The target is the bacterial large ribosomal subunit protein uL24, in a sequence that may be only one domain of it.

Target sequence: MRTMKIKTGDRVEVLAGKDRGKSGKVIQTFPPERRVVVEGLGRLTRHLRARGNQKGQLVTFWRPVDVSNVALLCPKCGKKTRVGAKTLDTGKRVRVCKKCHETI

Starting design, a nanobody numbered sequentially along the chain: QVQLVESGGGLVQAGGSLRLSCAASRSISNIVRMGWYRQAPGKQRELVADIYIGGSTNYADSVKGRFTIARDNAKNTAYLQMNSLKPEDTAVYYCNAYILGRRLLSLWGQGTQVTVSS

Computed backbone of the complex, before any changes:
Amino acid sequence: MRTMKIKTGDRVEVLAGKDRGKSGKVIQTFPPERRVVVEGLGRLTRHLRARGNQKGQLVTFWRPVDVSNVALLCPKCGKKTRVGAKTLDTGKRVRVCKKCHETI
Amino acid sequence: QVQLVESGGGLVQAGGSLRLSCAASRSISNIVRMGWYRQAPGKQRELVADIYIGGSTNYADSVKGRFTIARDNAKNTAYLQMNSLKPEDTAVYYCNAYILGRRLLSLWGQGTQVTVSS
């Protein structure tokens, strides 16, 4: 099983589709689907009908995007990058930027 | 608590058809996406088709023209019509739904086996 390297809090740029070239913060991940929610991108507005004690309302959410269609914006060097990994002496695995080689 | 219940799997000969159903355990208005994934032995789980509440659909390239996803919003049920089945379609098929609350919640069904014999 391929491990998803993008985490909540990362900034990413969209690589394909309607939002190509736009960027935003990852606010949710869905590892089994290999999808992430990028705040502000993939907007869909939906009328939720009233039910029970809830009033009907207009809501907006961000459709999850496939992780293969985003690239990490490295917080250290600012470039679009692929994410590498390394194991620290403590046994802990950390992410590294493949362009500047800093820990992310 | 909402649960997803799949049905319609089974054994079928190549060229045949099956219709999968996925029903939410109760009627709610906040299911914003339903979809089908599949996983064959030794393979990664892959998206087959999905449909958003507004009717927008997406299909894997390998099933376009053969499979059709539809949604009955009144019953909170998604259907996957699978035509012209091939042995390569053999897999466990999983239903997935996104439910909108404060955040999106992702729910999975337990899966149903589809086996296509040559």

All structures and binding effects described here were computed; none was measured.

The first candidate carried two mutations, Ser29Glu in CDR1 and Ser106Asn in CDR3. Ser29 had only grazed the target's Leu48, Arg49 and Arg51. Ser106 sat against the target's Phe30 and hydrogen-bonded to its Glu33. Binding-wise, the Ser29Glu/Ser106Asn variant was predicted to be impaired, by a clear margin, and the starting design stayed the current lead. No reliable placement emerged for either new side chain. Asparagine is bulkier than serine, which may have been a problem at 106, though the pairing leaves the cause open.

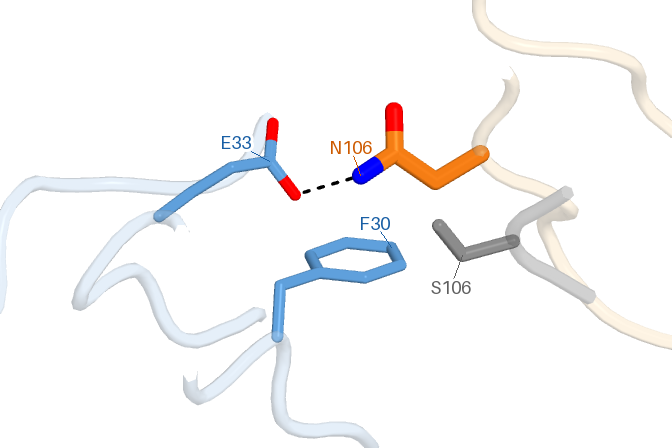
Ser106Asn in close-up near the target's Phe30 and Glu33, with the old side chain gray, the new one orange and the target's residues blue. Each close-up shows one of several predicted models, with close polar atoms joined by dashes; the text counts only contacts that most of the models share.

The next candidate combined Ser29Asp in CDR1, Ile53Asp in CDR2 and Arg103Pro in CDR3. Ser29 had made its grazing contacts with Leu48, Arg49 and Arg51, Ile53 had packed against the target's Arg46, and Arg103 had lain against its Gln28. With all three mutations applied, contact with the target was expected to strengthen clearly, and this candidate became the current lead. Asp53 still packed against Arg46 and now formed a salt bridge with it. Asp29 held no lasting contact, and Pro103 only brushed Gln28. Nearby, Tyr52 gained Leu44, Tyr98 gained Glu33 and Leu100 gained Arg46, while Leu104 lost Phe61. The new charge pairing at 53 probably helped, but the three mutations were not separated.

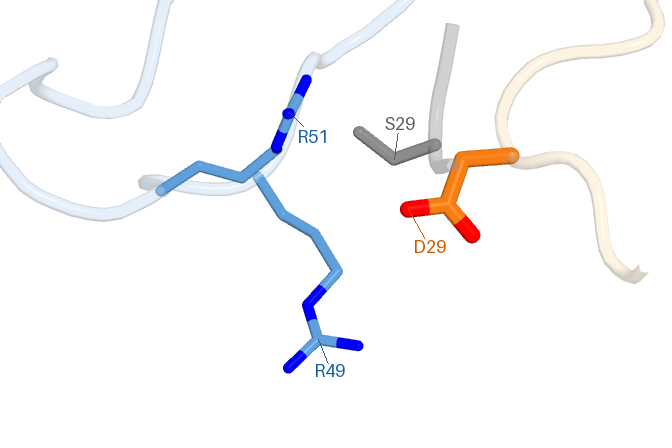
Ser29Asp in close-up, with the target's Arg49 and Arg51.

Ser56Asp in CDR2 and Ser106Arg in CDR3 came next. In the current lead, Ser56 made slight contact with the target's Arg63, while Ser106 packed on Phe30 and hydrogen-bonded to Glu33. According to the prediction, Ser56Asp with Ser106Arg made the binder much worse at holding the target, so the lead was kept. Neither new residue could be placed with confidence. Arginine's positive charge should in principle suit Glu33, so its much greater size is the likelier difficulty at 106.

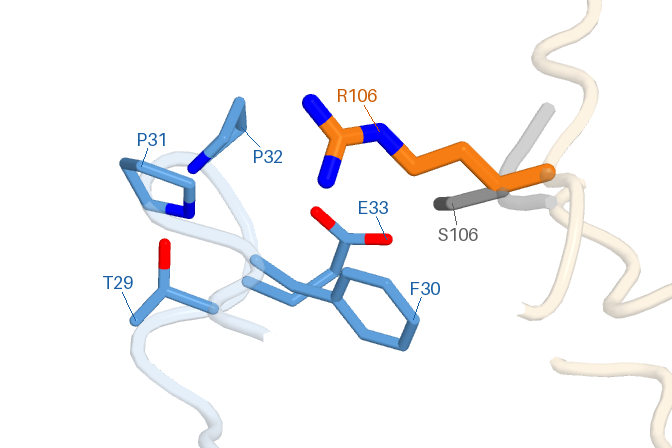
Ser106Arg in close-up, with the target's Thr29, Phe30, Pro31, Pro32 and Glu33.

Another candidate paired Asn96Ser with Ser106Lys, both in CDR3. Asn96 packed against the target's Glu33, the same residue that Ser106 reached by hydrogen bond while resting on Phe30. In the computational screen, Asn96Ser with Ser106Lys was predicted to weaken binding severely, and the lead did not change. The model gave no trustworthy contacts for Ser96 or Lys106. Lysine is also far longer than serine and may have been hard to accommodate, but the shortened side chain at 96 could have contributed.

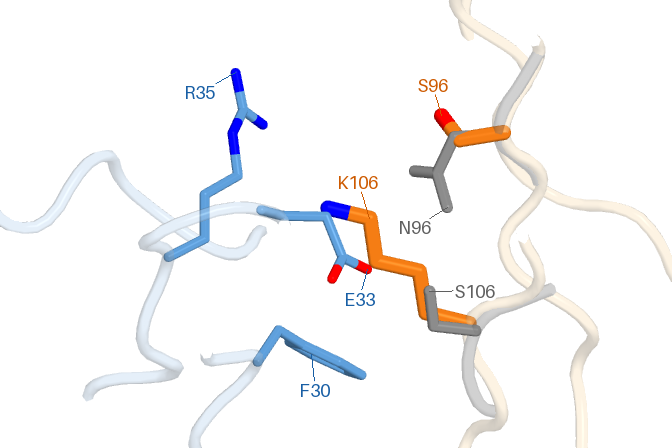
Asn96Ser and Ser106Lys, with the variant laid onto the earlier design's pose beside the target's Phe30, Glu33 and Arg35.

Asp53Thr was then tried alone, in CDR2. Asp53 packed on the target's Arg46 and held it in a salt bridge. If the binder took on Asp53Thr, its engagement with the target would likely be badly impaired, so Asp53 was retained. Thr53 had no dependable position in the model. Threonine is close to aspartate in size but carries no charge, so the loss of the salt bridge is the probable reason, and here no second mutation clouds the reading.

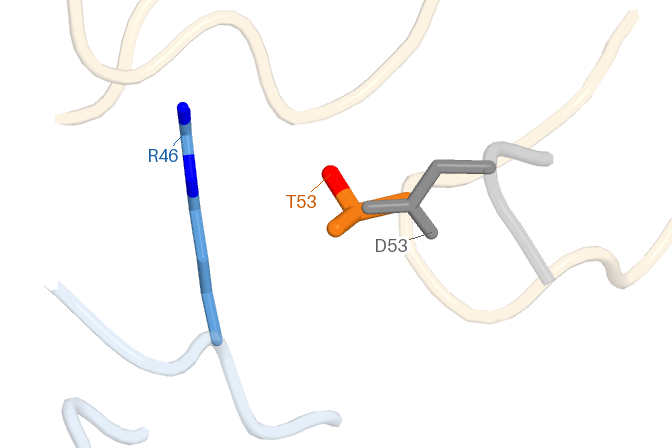
Asp53Thr in close-up, with the target's Arg46.

The following candidate changed CDR1 and CDR3 together, through Asn30Ser and Tyr98Trp. Asn30 packed on the target's Leu48, and Tyr98 lay against its Phe30, Glu33 and Pro64. Binding-wise, the Asn30Ser/Tyr98Trp variant was predicted to be greatly impaired, and the lead stood. No firm arrangement was found for either replacement. Tryptophan is larger than tyrosine and may have been too big for this spot, though the smaller residue at 30 might equally have mattered.

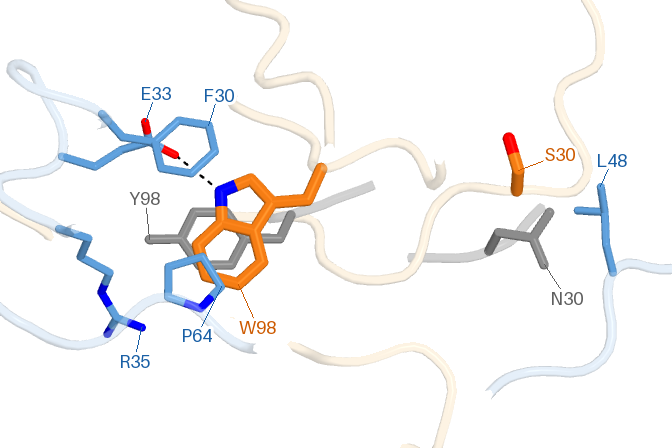
Asn30Ser and Tyr98Trp in close-up, with the target's Phe30, Glu33, Arg35, Leu48 and Pro64.

Leu104Trp was a single mutation in CDR3. Leu104 packed on the target's Phe30 and Pro64, and its backbone hydrogen-bonded to Gln28. When Leu104Trp was applied, contact with the target was expected to strengthen greatly, and the candidate became the current lead. The backbone hydrogen bond to Gln28 remained. Trp104 packed on Phe30, Leu44, Trp62, Arg63 and Pro64, and its side chain hydrogen-bonded to the backbone of Trp62. Elsewhere, Gln44 reached Met1, Tyr52 hydrogen-bonded to Arg35, and Arg102 packed on Phe61. In exchange, Val32 lost Phe61, Tyr52 lost Leu44, and Asp53 kept its salt bridge but not its packing on Arg46. The large aromatic side chain probably helped by covering more of the target.

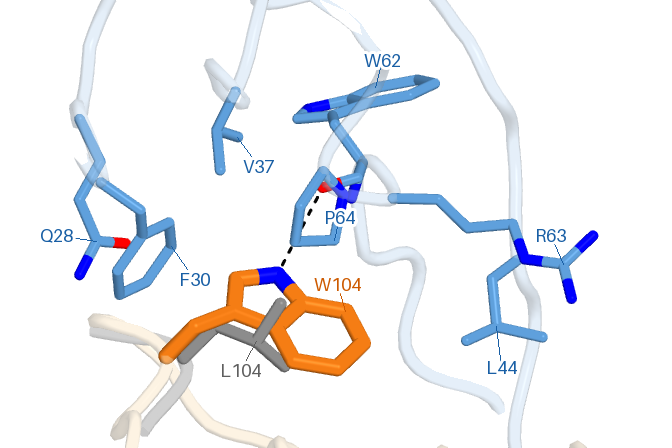
Leu104Trp in close-up, with the target's Gln28, Phe30, Val37, Leu44, Trp62, Arg63 and Pro64.

Arg102Pro, also in CDR3, was tested alone. Arg102 packed on the target's Phe61, and its side chain hydrogen-bonded to the backbone of Thr60. According to the prediction, Arg102Pro made the binder much worse at holding the target, and Arg102 was kept. Pro102 found no lasting contact of its own, and Gln44's packing on Met1 and Tyr52's hydrogen bond to Arg35 also disappeared. The likely cost was that arginine's contacts were lost with nothing gained in their place.

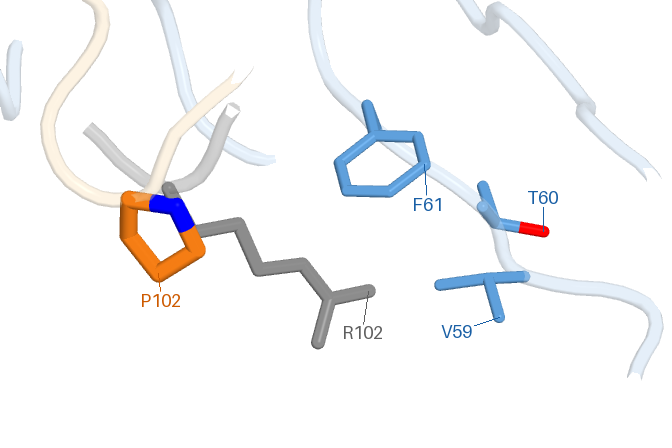
Arg102Pro in close-up, with the target's Val59, Thr60 and Phe61.

Asp53Ser in CDR2 and Tyr98His in CDR3 formed the next candidate. Asp53 held the salt bridge with the target's Arg46, and Tyr98 packed among Phe30, Glu33, Arg35 and Pro64. In the computational screen, Asp53Ser with Tyr98His was predicted to weaken binding severely, leaving the lead in place. The new side chains could not be located reliably. Serine has no charge to offer Arg46, a probable part of the loss, while the share due to histidine remains unknown.

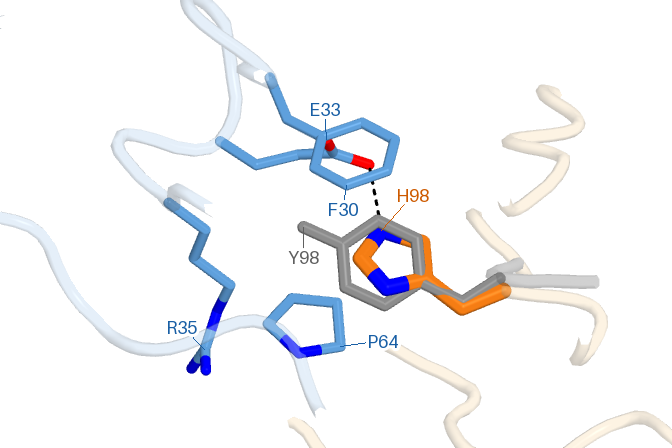
Tyr98His in close-up, with the target's Phe30, Glu33, Arg35 and Pro64.

Gly101Ile placed a branched hydrophobic side chain in CDR3, where Gly101 had made only light contact with the target's Phe61. If the binder took on Gly101Ile, its engagement with the target would likely be impaired, clearly though not drastically, so Gly101 was retained. Ile101 touched Phe61 as lightly as before. Leu100 gained packing on Leu44, while Trp104 lost Trp62. With one contact gained and one lost, the modelled interface does not explain the result.

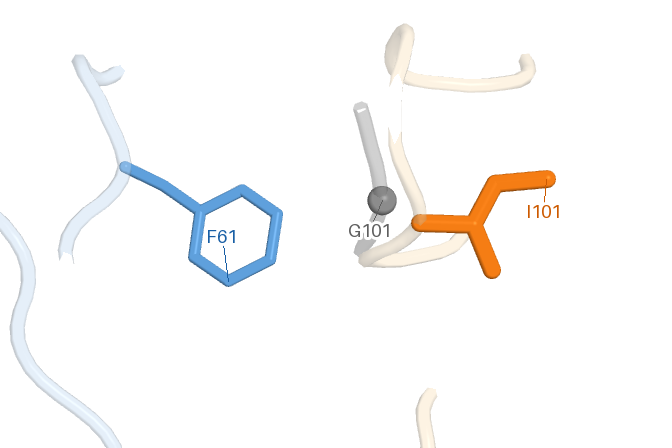
Gly101Ile in close-up, with the target's Phe61.

Two neighboring CDR2 positions changed in the next candidate, through Tyr52Asp and Asp53Gln. Tyr52 hydrogen-bonded to the target's Arg35, and Asp53 paired with Arg46 in a salt bridge. Binding-wise, the Tyr52Asp/Asp53Gln variant was predicted to be greatly impaired, and the lead was unchanged. Neither replacement had a pose that could be trusted. Glutamine is polar but uncharged, so it could not restore the salt bridge to Arg46; the effect of Asp52 cannot be judged from this pair.

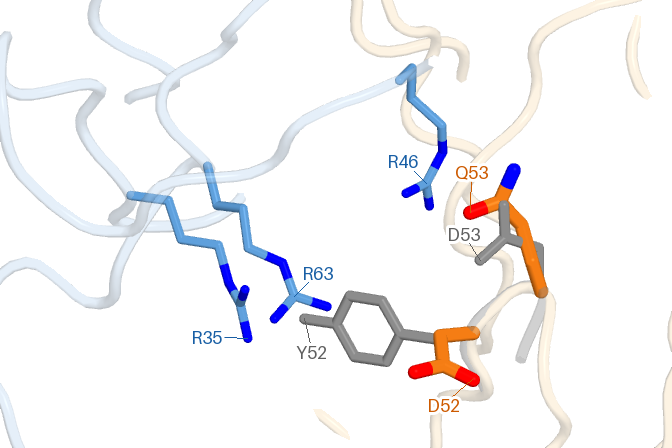
Tyr52Asp and Asp53Gln, with the variant laid onto the earlier design's pose beside the target's Arg35, Arg46 and Arg63.

Three CDR3 mutations were then combined: Arg102Lys, Leu105Tyr and Ser106Gln. Arg102 packed on Phe61 and hydrogen-bonded to the backbone of Thr60, Leu105 skimmed Phe30, and Ser106 packed on Phe30 with a hydrogen bond to Glu33. With the three applied, contact with the target was expected to weaken greatly, and the lead remained. No reliable contacts were available for the new residues. Glutamine's extra bulk at 106 may have contributed, but the three effects cannot be divided.

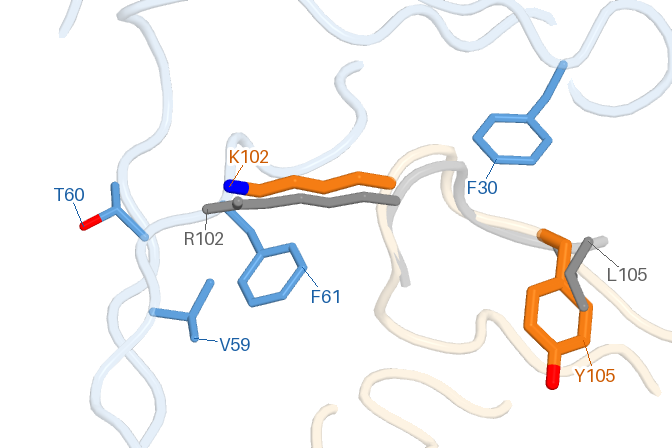
Arg102Lys and Leu105Tyr in close-up, with the target's Phe30, Val59, Thr60 and Phe61.

The next candidate joined Asp53Gln in CDR2 to Trp104Thr in CDR3. Asp53 supplied the salt bridge to Arg46. Trp104 packed on Phe30, Leu44, Trp62, Arg63 and Pro64, hydrogen-bonded through its side chain to the backbone of Trp62, and used its own backbone to hydrogen-bond to Gln28. According to the prediction, Asp53Gln with Trp104Thr made the binder much worse at holding the target, so both original residues stayed. The replacements had no settled placement. The pair gave up a charge and a large aromatic surface together, and either loss could plausibly have hurt.

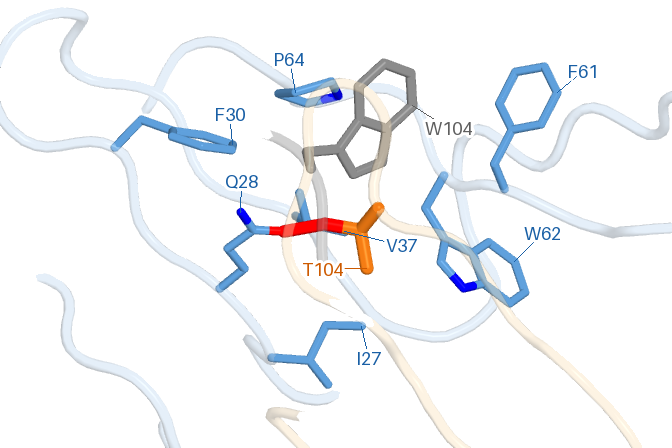
Trp104Thr in close-up, with the target's Ile27, Gln28, Phe30, Val37, Phe61, Trp62 and Pro64.

Tyr52Gln, Asp53Tyr and Pro103Tyr were tried together across CDR2 and CDR3. Tyr52 hydrogen-bonded to Arg35, Asp53 held Arg46 by its salt bridge, and Pro103 just met Gln28. In the computational screen, this trio was predicted to weaken binding clearly, and the lead held. The binder adopted a different pose, in which Tyr103 packed on Phe61, Trp62 and Arg63 while Gln52 and Tyr53 had no steady contact. Losing the charge at 53 probably counted against the trio, although the shifted pose makes any single cause uncertain.

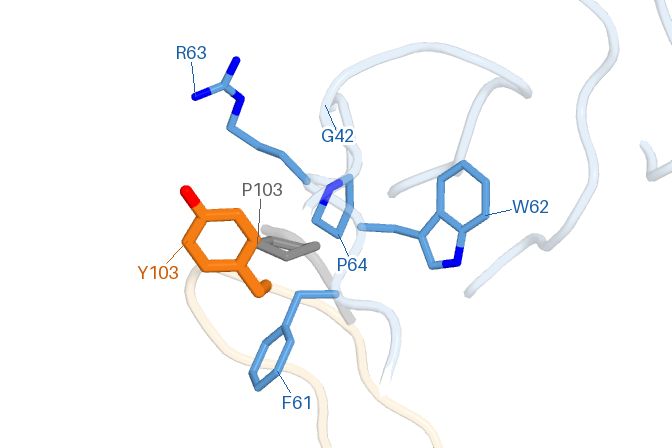
Pro103Tyr, with the old binder laid onto the new pose beside the target's Gly42, Phe61, Trp62, Arg63 and Pro64.

Trp104Tyr exchanged one aromatic residue for another in CDR3. Trp104 had its broad packing on Phe30, Leu44, Trp62, Arg63 and Pro64, along with the hydrogen bonds to Gln28 and the backbone of Trp62. If the binder took on Trp104Tyr, its engagement with the target would likely be severely impaired, so Trp104 was kept. Tyr104 could not be placed with confidence. Tyrosine is aromatic but smaller, which suggests that tryptophan's full size matters here.

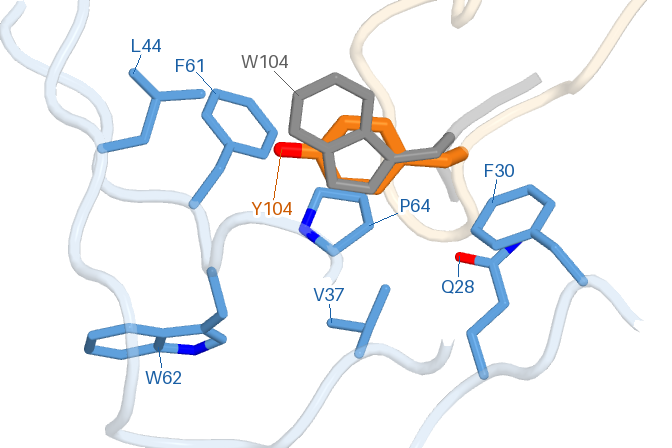
Trp104Tyr in close-up, with the target's Gln28, Phe30, Val37, Leu44, Phe61, Trp62 and Pro64.

Gly101Asp and Pro103Leu altered two CDR3 residues on either side of Arg102. Gly101 lightly touched Phe61, and Pro103 did the same with Gln28. Binding-wise, the Gly101Asp/Pro103Leu variant was predicted to be greatly impaired, and the lead was not replaced. Neither new side chain had a dependable position. The old residues contributed so little direct contact that the size of this loss remains unexplained.

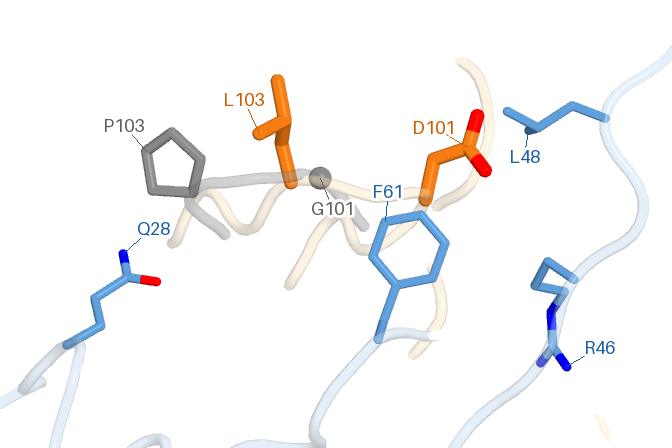
Gly101Asp and Pro103Leu, with the variant laid onto the earlier design's pose beside the target's Gln28, Arg46, Leu48 and Phe61.

Arg33Phe in CDR1 was paired with Tyr98Phe in CDR3. Arg33 sat close to the target's Arg35, a residue of the same charge, and Tyr98 packed on Phe30, Glu33, Arg35 and Pro64. With Arg33Phe and Tyr98Phe applied, contact with the target was expected to strengthen clearly, and this candidate became the current lead. Phe33 packed on Arg35 and Pro64, while Phe98 kept all four of tyrosine's partners. Tyr37 gained a hydrogen bond to the backbone of Glu33, and Trp108 gained one to Glu33. Tyr52 lost its hydrogen bond to Arg35, and Asn96 its packing on Glu33. Removing the like charge near Arg35 probably helped, though the pair was not split.

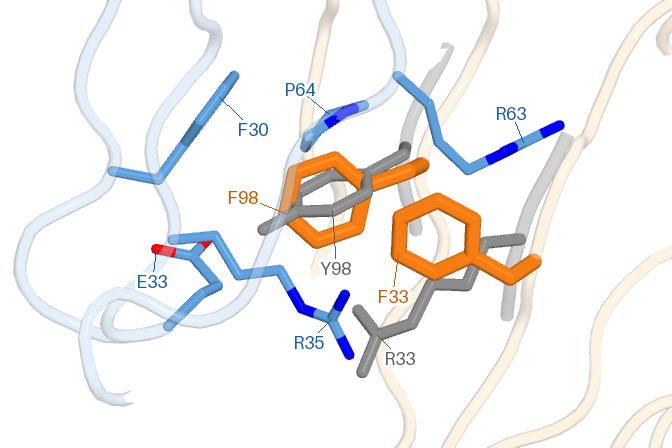
Arg33Phe and Tyr98Phe in close-up, with the target's Phe30, Glu33, Arg35, Arg63 and Pro64.

The next candidate united Tyr52Asp in CDR2 with Gly101Ile and Arg102Pro in CDR3. Tyr52 now packed on Arg63, Gly101 barely met Phe61, and Arg102 packed on Phe61 and hydrogen-bonded to the backbone of Thr60. According to the prediction, the three mutations made the binder clearly better at holding the target, and they were carried forward in a new current lead. Pro102 packed on Val59 and Phe61, Ile101 glanced against Leu48, and Asp52 had no steady contact. In CDR1, Asp29 gained Arg49, Asn30 gained Leu48, and Val32 exchanged Leu44 for Arg46. Phe33 lost Arg35, and Trp104 lost Trp62 as a packing partner. Proline's hydrophobic contacts may have offset the loss of arginine, but the trio's gain cannot be assigned to one member.

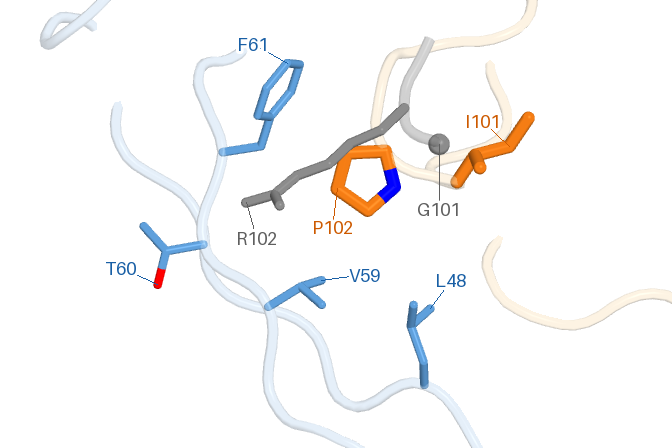
Gly101Ile and Arg102Pro in close-up, with the target's Leu48, Val59, Thr60 and Phe61.

Phe33Tyr was tested alone in CDR1, where Phe33 packed on Arg63 and Pro64. In the computational screen, Phe33Tyr was predicted to leave binding about unchanged, so the lead kept Phe33. Tyr33 still packed on Pro64 and hydrogen-bonded to Arg63 instead of packing on it. One polar contact appears to have roughly replaced one packing contact.

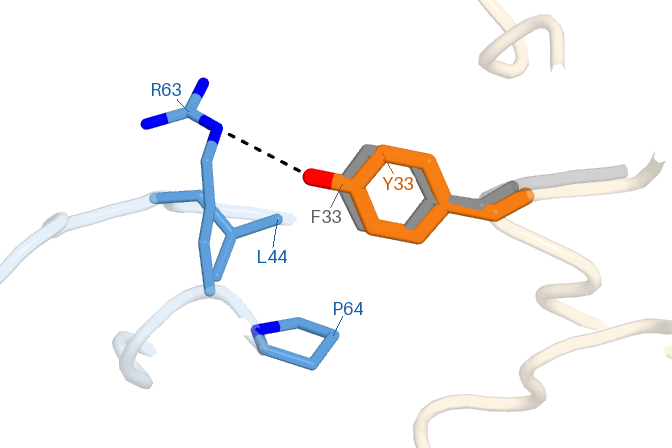
Phe33Tyr in close-up, with the target's Leu44, Arg63 and Pro64.

The overall best was therefore the candidate that added Tyr52Asp, Gly101Ile and Arg102Pro, and it was predicted to bind far better than the starting design. It also carried Ser29Asp, Arg33Phe, Ile53Asp, Tyr98Phe, Arg103Pro and Leu104Trp.

Final design: QVQLVESGGGLVQAGGSLRLSCAASRSIDNIVFMGWYRQAPGKQRELVADIDDGGSTNYADSVKGRFTIARDNAKNTAYLQMNSLKPEDTAVYYCNAFILIPPWLSLWGQGTQVTVSS

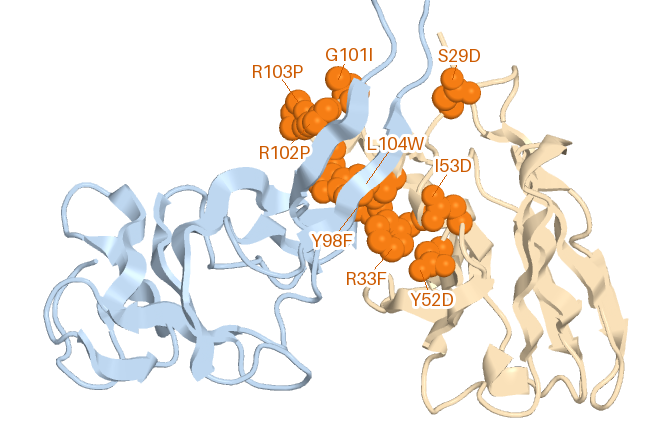
The whole final complex, with the target pale blue, the binder pale orange and the side chains that differ from the start shown as orange spheres.

For this target, the predictions favor a large aromatic anchor in CDR3, surrounded by well-placed acids. Position 104 called for tryptophan: it far outranked leucine, and tyrosine alone was much worse. Position 53 called for aspartate to pair with the target's Arg46. Threonine alone lost heavily, and serine, glutamine and tyrosine all appeared in losing combinations. Asp50, which pairs with Arg35, was never varied, and Asp29 ended in a salt bridge with Arg51, though its own contribution was not isolated.

Position 33 suited an uncharged aromatic, with phenylalanine and tyrosine about equal; a positive charge there, near Arg35, is best avoided. Position 98 accommodated tyrosine or phenylalanine against Phe30, Glu33, Arg35 and Pro64, whereas tryptophan and histidine appeared only in losing pairs. At 106, the predictions favor keeping the small, polar serine beside Phe30 and Glu33. Asparagine, arginine, lysine and glutamine all lost there, though always alongside other mutations.

Positions 52, 101 and 102 depended on context. Gly101Ile and Arg102Pro each lost alone in an earlier lead, yet both belonged to the later winning trio, as did Tyr52Asp, which had once been part of a losing pair. They are best reconsidered together whenever the surrounding loops change. Proline at 103 was kept after tyrosine and leucine lost in combinations, so its own value remains uncertain.